# Reshaping a minibinder for a bacterial THUMP domain-containing protein

The target, a bacterial THUMP domain-containing protein: MLQWNAIVCVHEHGWRTAFEKLGDYGILTKTSFLNVLFMKAEDMQMLLNRLRKDMEDDPASWSFLSRLIPVTNTFTFQSPEEFEKRAKEVVLNWVPKMAGCSFHVRMRRRGFKGKLSSQDEEGFLDGFLLEALEKTGKPGHISFDDPDAIIAVETVGSWAGLSLWNREDLHRYPFIRLD

The starting binder, 71 residues long: MSDEELNRARKAFRRKKRREWVRDNAGKFTLPSLLKFLRAPYRTIVENGEPDDYTDADHEELLEFARSVFQ

The predicted pose of the binder on its target:
Amino acid sequence: MLQWNAIVCVHEHGWRTAFEKLGDYGILTKTSFLNVLFMKAEDMQMLLNRLRKDMEDDPASWSFLSRLIPVTNTFTFQSPEEFEKRAKEVVLNWVPKMAGCSFHVRMRRRGFKGKLSSQDEEGFLDGFLLEALEKTGKPGHISFDDPDAIIAVETVGSWAGLSLWNREDLHRYPFIRLD
Amino acid sequence: MSDEELNRARKAFRRKKRREWVRDNAGKFTLPSLLKFLRAPYRTIVENGEPDDYTDADHEELLEFARSVFQ
């Protein structure tokens, strides 16, 4: 019974350092993808604030870390169709928060090569959100440069994790780094 | 906006962001170590299909950009 609420990506050879330096922040679990770890933090806001301060205080000691991406919703899937069904249910809950916003979906896919396409799924979710927002009478629009919001999608094998980020949070926590 | 136009804009933005990352982070590396670092993620991305439209030519262009930053 795997529990996780963040993806940790490290630079080459950084996974041991991640266990050493992030082990006090939460529980790390290896994945089948060498530079990608699952993380479970009991208090995500506390983790984000502590990490920001520690990285500001000693940036060089954190050079192993490529990104840390919190997720608020996780699910498993066995097909692109199942992924799409479950992902729609998650992002639909965010539509009220996205009224009139510029946004885009950013997906990093790991696994399902040849069966799941990050570009196709980004387009699918972007289109779903555009339609849902239009139906509310407060349409949004797609923007890649400086959007009001980014929907982050991280897959690791048959696991998916999703989160919604606004401009202010991404500026405050640059290590989330969705680009 | 058409699907083709949207996909083209997405690709252009990602190319821009990859080049910005290299420029902003090159100081953390020597050129050989940066090239090695960029090659490892490329193999993982290509093998796993992320992004699906990132080609060998796109990757070689990024490596050449990285070399130019050290000039």

The target site combines strands (including Arg106 to Arg110), a helical stretch (Ser118 to Asp126) and loops bearing Leu34, Phe144 and Asp145. Every structure and binding outcome here is computed, not measured. Each design swaps binder residues in the template, the best design so far.

## Design 1

How does swapping arginine 14 to histidine affect predicted binding?

Result: It weakens, and no reliable pose emerges. In helix 1, Arg14 pairs with target Glu122, despite lying against the positive target Arg106. Histidine, shorter and mostly neutral, probably cannot maintain that salt bridge.

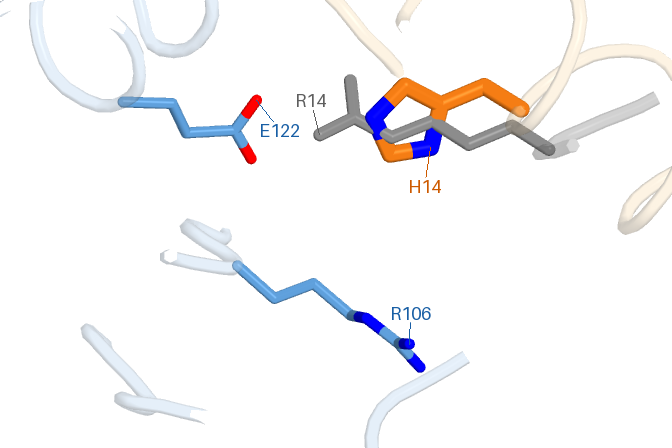
Arginine 14 to histidine beside target Arg106 and Glu122, with the old side chain gray, the new orange and target residues blue. Here and below, any dashes link polar atoms that lie close in one sampled model; the description keeps to bonds found in a majority of the models.

## Design 2

Does alanine 9 to phenylalanine raise predicted affinity?

Result: No, it lowers it. Ala9, in helix 1, rests on target Phe144. The variant's placement is uncertain, so a poorly fitting ring is only a guess.

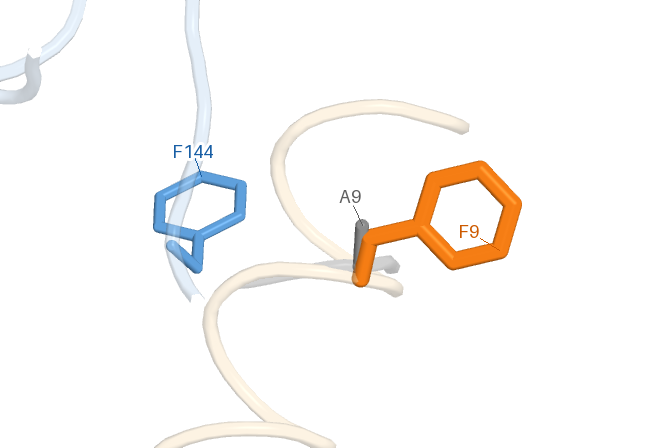
Alanine 9 to phenylalanine, with target Phe144.

## Design 3

After proline 51 to aspartate, does predicted binding go down?

Result: No, it goes up, and this becomes the template. Neither loop residue holds a steady target contact here. Added flexibility or negative charge may suit the arginine-rich site.

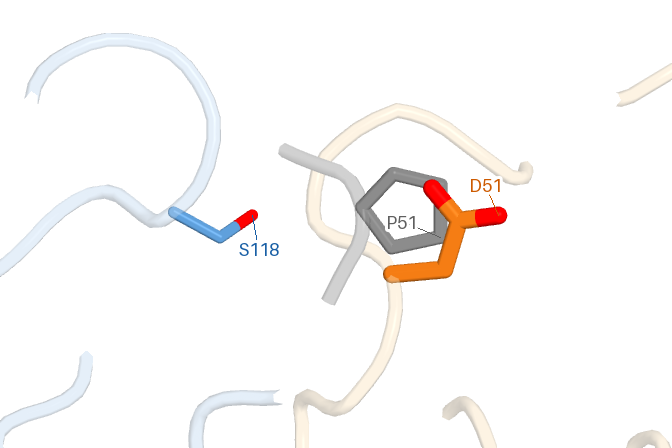
Proline 51 to aspartate, with target Ser118.

## Design 4

What does threonine 44 to alanine do to modelled binding?

Result: It changes little, so the template stays. Thr44, in helix 2, packs against target Leu34 and hydrogen-bonds to Asn35; alanine merely grazes Leu34. New contacts from binder Asp52 to target Ser117 and Ser118 may compensate.

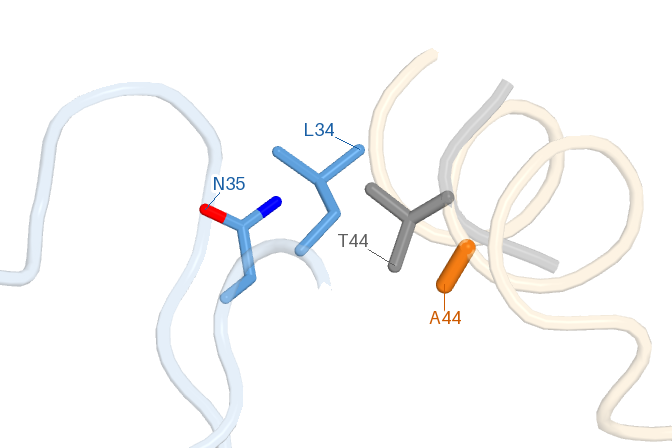
Threonine 44 to alanine, with target Leu34 and Asn35.

## Design 5

Do alanine 9 to glutamate and histidine 59 to phenylalanine together improve predicted affinity?

Result: Yes, and both enter the template. Glu9 still rests on target Phe144, so this position accepts more than alanine. Position 59, in helix 3, has no lasting target contact either way. Binder Leu6, Lys17 and Asp52 gain contacts, but neither swap can be credited alone.

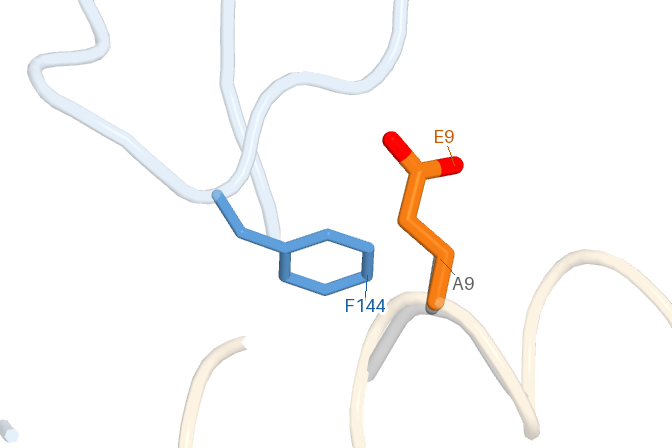
Alanine 9 to glutamate, with target Phe144.

## Design 6

With aspartate 52 to glutamate, does predicted binding fall?

Result: No, it stays about level, and the swap is dropped. The longer loop residue keeps the salt bridge to target Arg109 and contacts with Ser117 and Ser118, which may suffice. Some hydrogen bonds disappear, including binder Glu50's backbone link to Arg109.

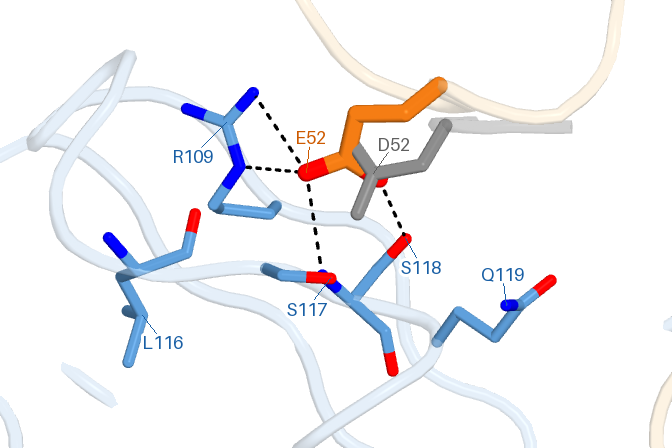
Aspartate 52 to glutamate, with target Arg109, Ser117, Ser118 and Gln119.

## Design 7

How do lysine 17 to arginine and glutamate 50 to lysine affect computed binding?

Result: It drops sharply, leaving no dependable pose. In the template, Lys17 (helix 1) pairs with target Asp179, and loop residue Glu50 with target Arg110. Reversing a charge beside arginines is the likelier culprit, though the swaps are not separated.

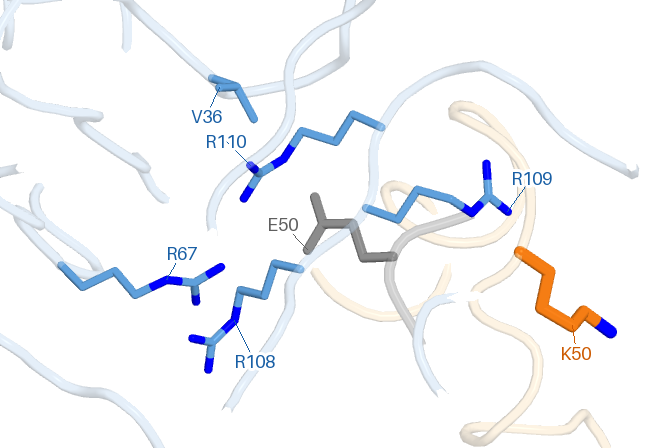
Glutamate 50 to lysine, laid onto the earlier pose, with target Arg108, Arg109 and Arg110.

## Design 8

Is aspartate 51 to proline a predicted gain in affinity?

Result: No, it is a large loss. By now Asp51 forms a salt bridge with target Arg106, which proline cannot. The binder shifts, and its Thr44, Glu47 and Asn48 lose contacts with target Leu34 and Asn35. Aspartate here seems to help position the whole binder.

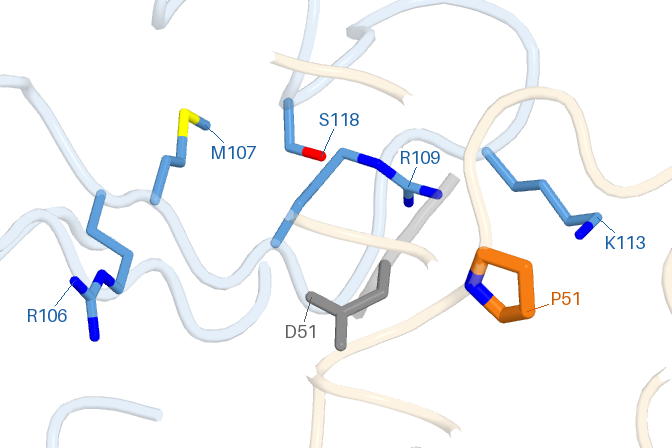
Aspartate 51 to proline, with target Arg106, Arg109 and Ser118.

## Design 9

After glutamate 50 to valine, does predicted binding decline?

Result: Yes, so the template stays. Valine lies against target Arg108 and Arg110, but the Arg110 salt bridge and backbone hydrogen bond to Arg109 vanish. Packing apparently cannot replace those polar links.

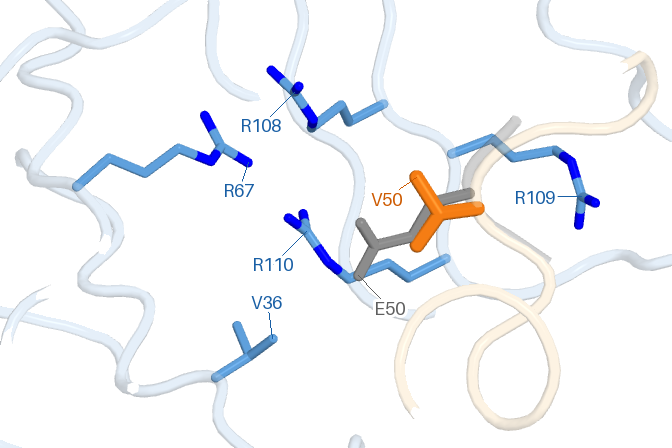
Glutamate 50 to valine, with target Arg108, Arg109 and Arg110.

## Design 10

What happens to modelled binding with proline 41 to lysine?

Result: It strengthens, giving a new template. Neither residue steadily touches the target, but binder Phe13 gains packing against target Asp179, and binder Phe37 against target His11. Removing proline may steady helix 2, an indirect effect.

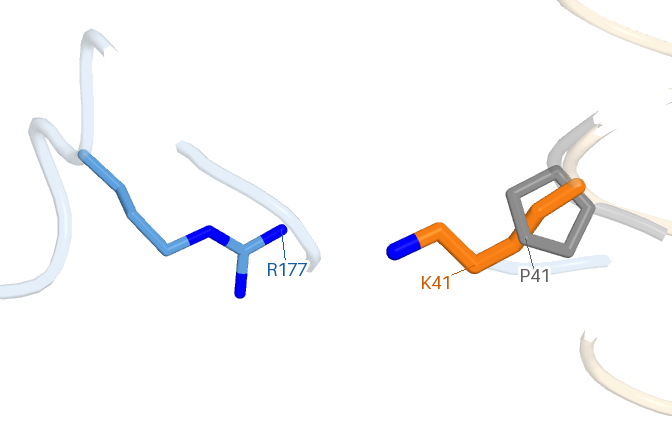
Proline 41 to lysine, with target Arg177.

## Design 11

Does lysine 17 to glutamine increase predicted affinity?

Result: No, it is about unchanged, and lysine stays. In this template Lys17 only leans on target Asp179, while glutamine scarcely reaches it. The positive charge looks dispensable.

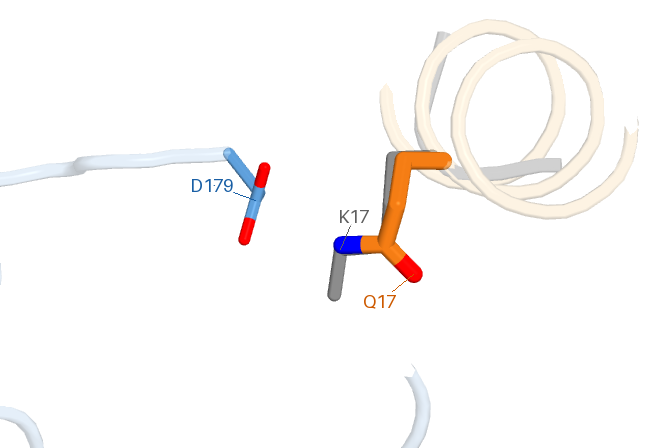
Lysine 17 to glutamine, with target Asp179.

## Design 12

With leucine 6 to phenylalanine, does predicted binding weaken?

Result: No, it holds roughly steady, and leucine stays. Leu6, in helix 1, packs against target Ile142 and Phe144. The ring leaves Ile142 and adds His104, Glu122, Gly123 and Asp126. Losses elsewhere, including binder Arg10's salt bridge to Asp126, may cancel the gains.

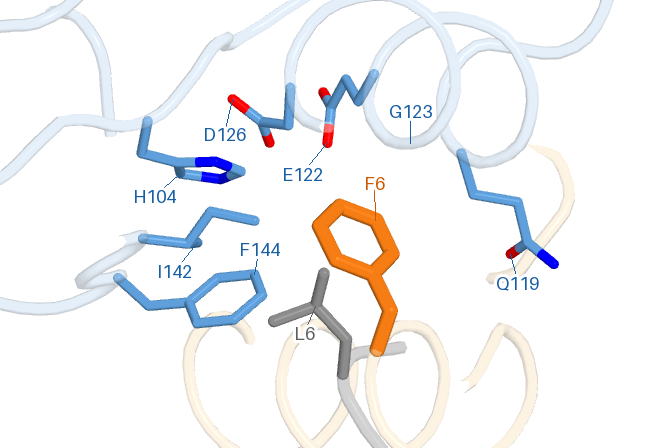
Leucine 6 to phenylalanine, with target His104, Glu122, Asp126, Ile142 and Phe144.

## Design 13

How does phenylalanine 13 to lysine affect computed binding?

Result: It weakens, so the swap is dropped. Phe13, in helix 1, covers target Phe144, Asp145 and Asp179. Lysine still touches Phe144 and pairs with Asp145, but binder Lys16 loses its own bridge there, and binder Leu6 leaves Phe144. The new bridge seemingly just replaces another while packing suffers.

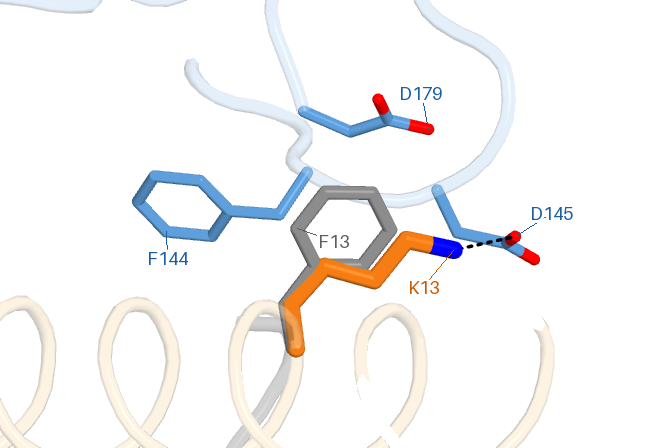
Phenylalanine 13 to lysine, with target Phe144, Asp145 and Asp179.

## Design 14

Does phenylalanine 13 to isoleucine boost predicted affinity?

Result: No, it reduces it, and phenylalanine stays. Isoleucine reaches target Phe144 and Asp145 but misses Asp179. Together with the lysine result, this suggests the broad ring matters beyond being hydrophobic.

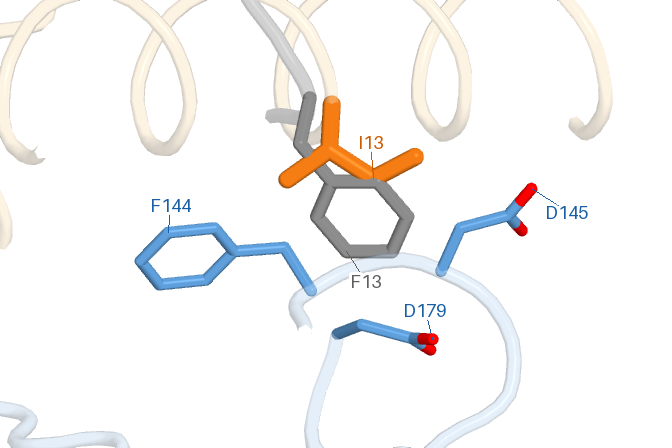
Phenylalanine 13 to isoleucine, with target Phe144, Asp145 and Asp179.

## Design 15

After asparagine 7 to arginine and aspartate 52 to asparagine, does predicted binding drop?

Result: No, it stays about level, and neither swap is kept. Arg7, in helix 1, retains contact with target Gln119 and adds a salt bridge to Asp120. Asn52 still contacts target Ser117 and Ser118 but loses the Arg109 bridge, while binder Asp51 loses its bridge to target Arg106. Gains and losses may balance.

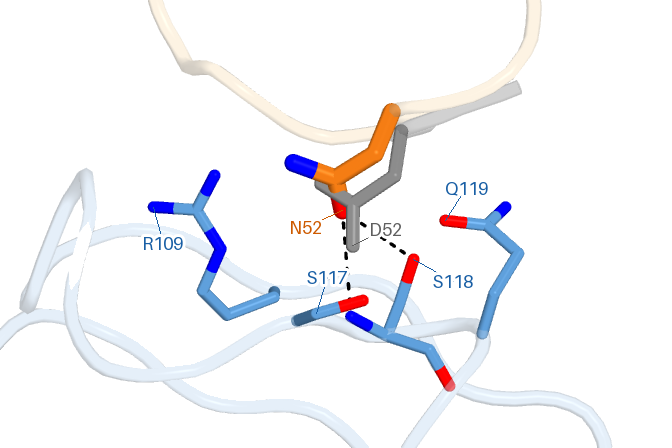
Aspartate 52 to asparagine, with target Arg109, Ser117, Ser118 and Gln119.

## What this target wants

Design 10 is the best, carrying Glu9, Lys41, Asp51 and Phe59. Its modelled interface is confident, and its predicted binding is far better than the starting binder's.

Final sequence: MSDEELNRERKAFRRKKRREWVRDNAGKFTLPSLLKFLRAKYRTIVENGEDDDYTDADFEELLEFARSVFQ

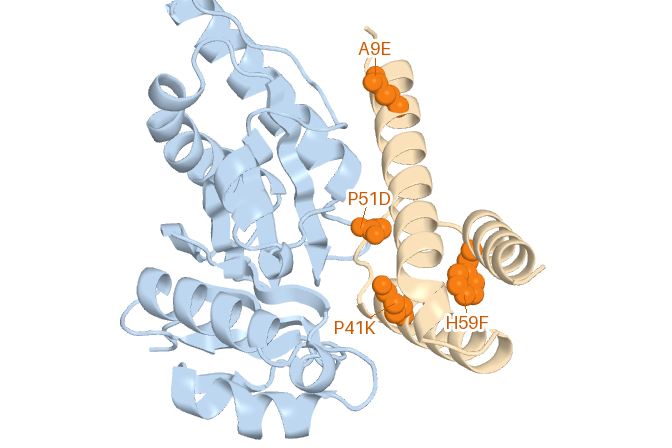
The final complex, with the target pale blue, the binder pale orange and side chains that differ from the start as orange spheres.

In binder helix 1, the predictions favor an aromatic Phe13 and a hydrophobic residue at 6 against target Phe144, with Arg10 and Arg14 meeting target Glu122. In the binder loop, they favor acidic Glu50 and Asp51 facing target Arg110 and Arg106, and a polar residue at 52 beside target Ser117 and Ser118. Helix 2 rests on target Leu34, and fares better with lysine than proline at 41.

Binder positions 17 and 44 tolerate the smaller side chains tried, and extra contacts alone promise no gain. The predictions argue against proline at 51, removing the acid at 50, histidine at 14, phenylalanine at 9, and lysine or isoleucine at 13.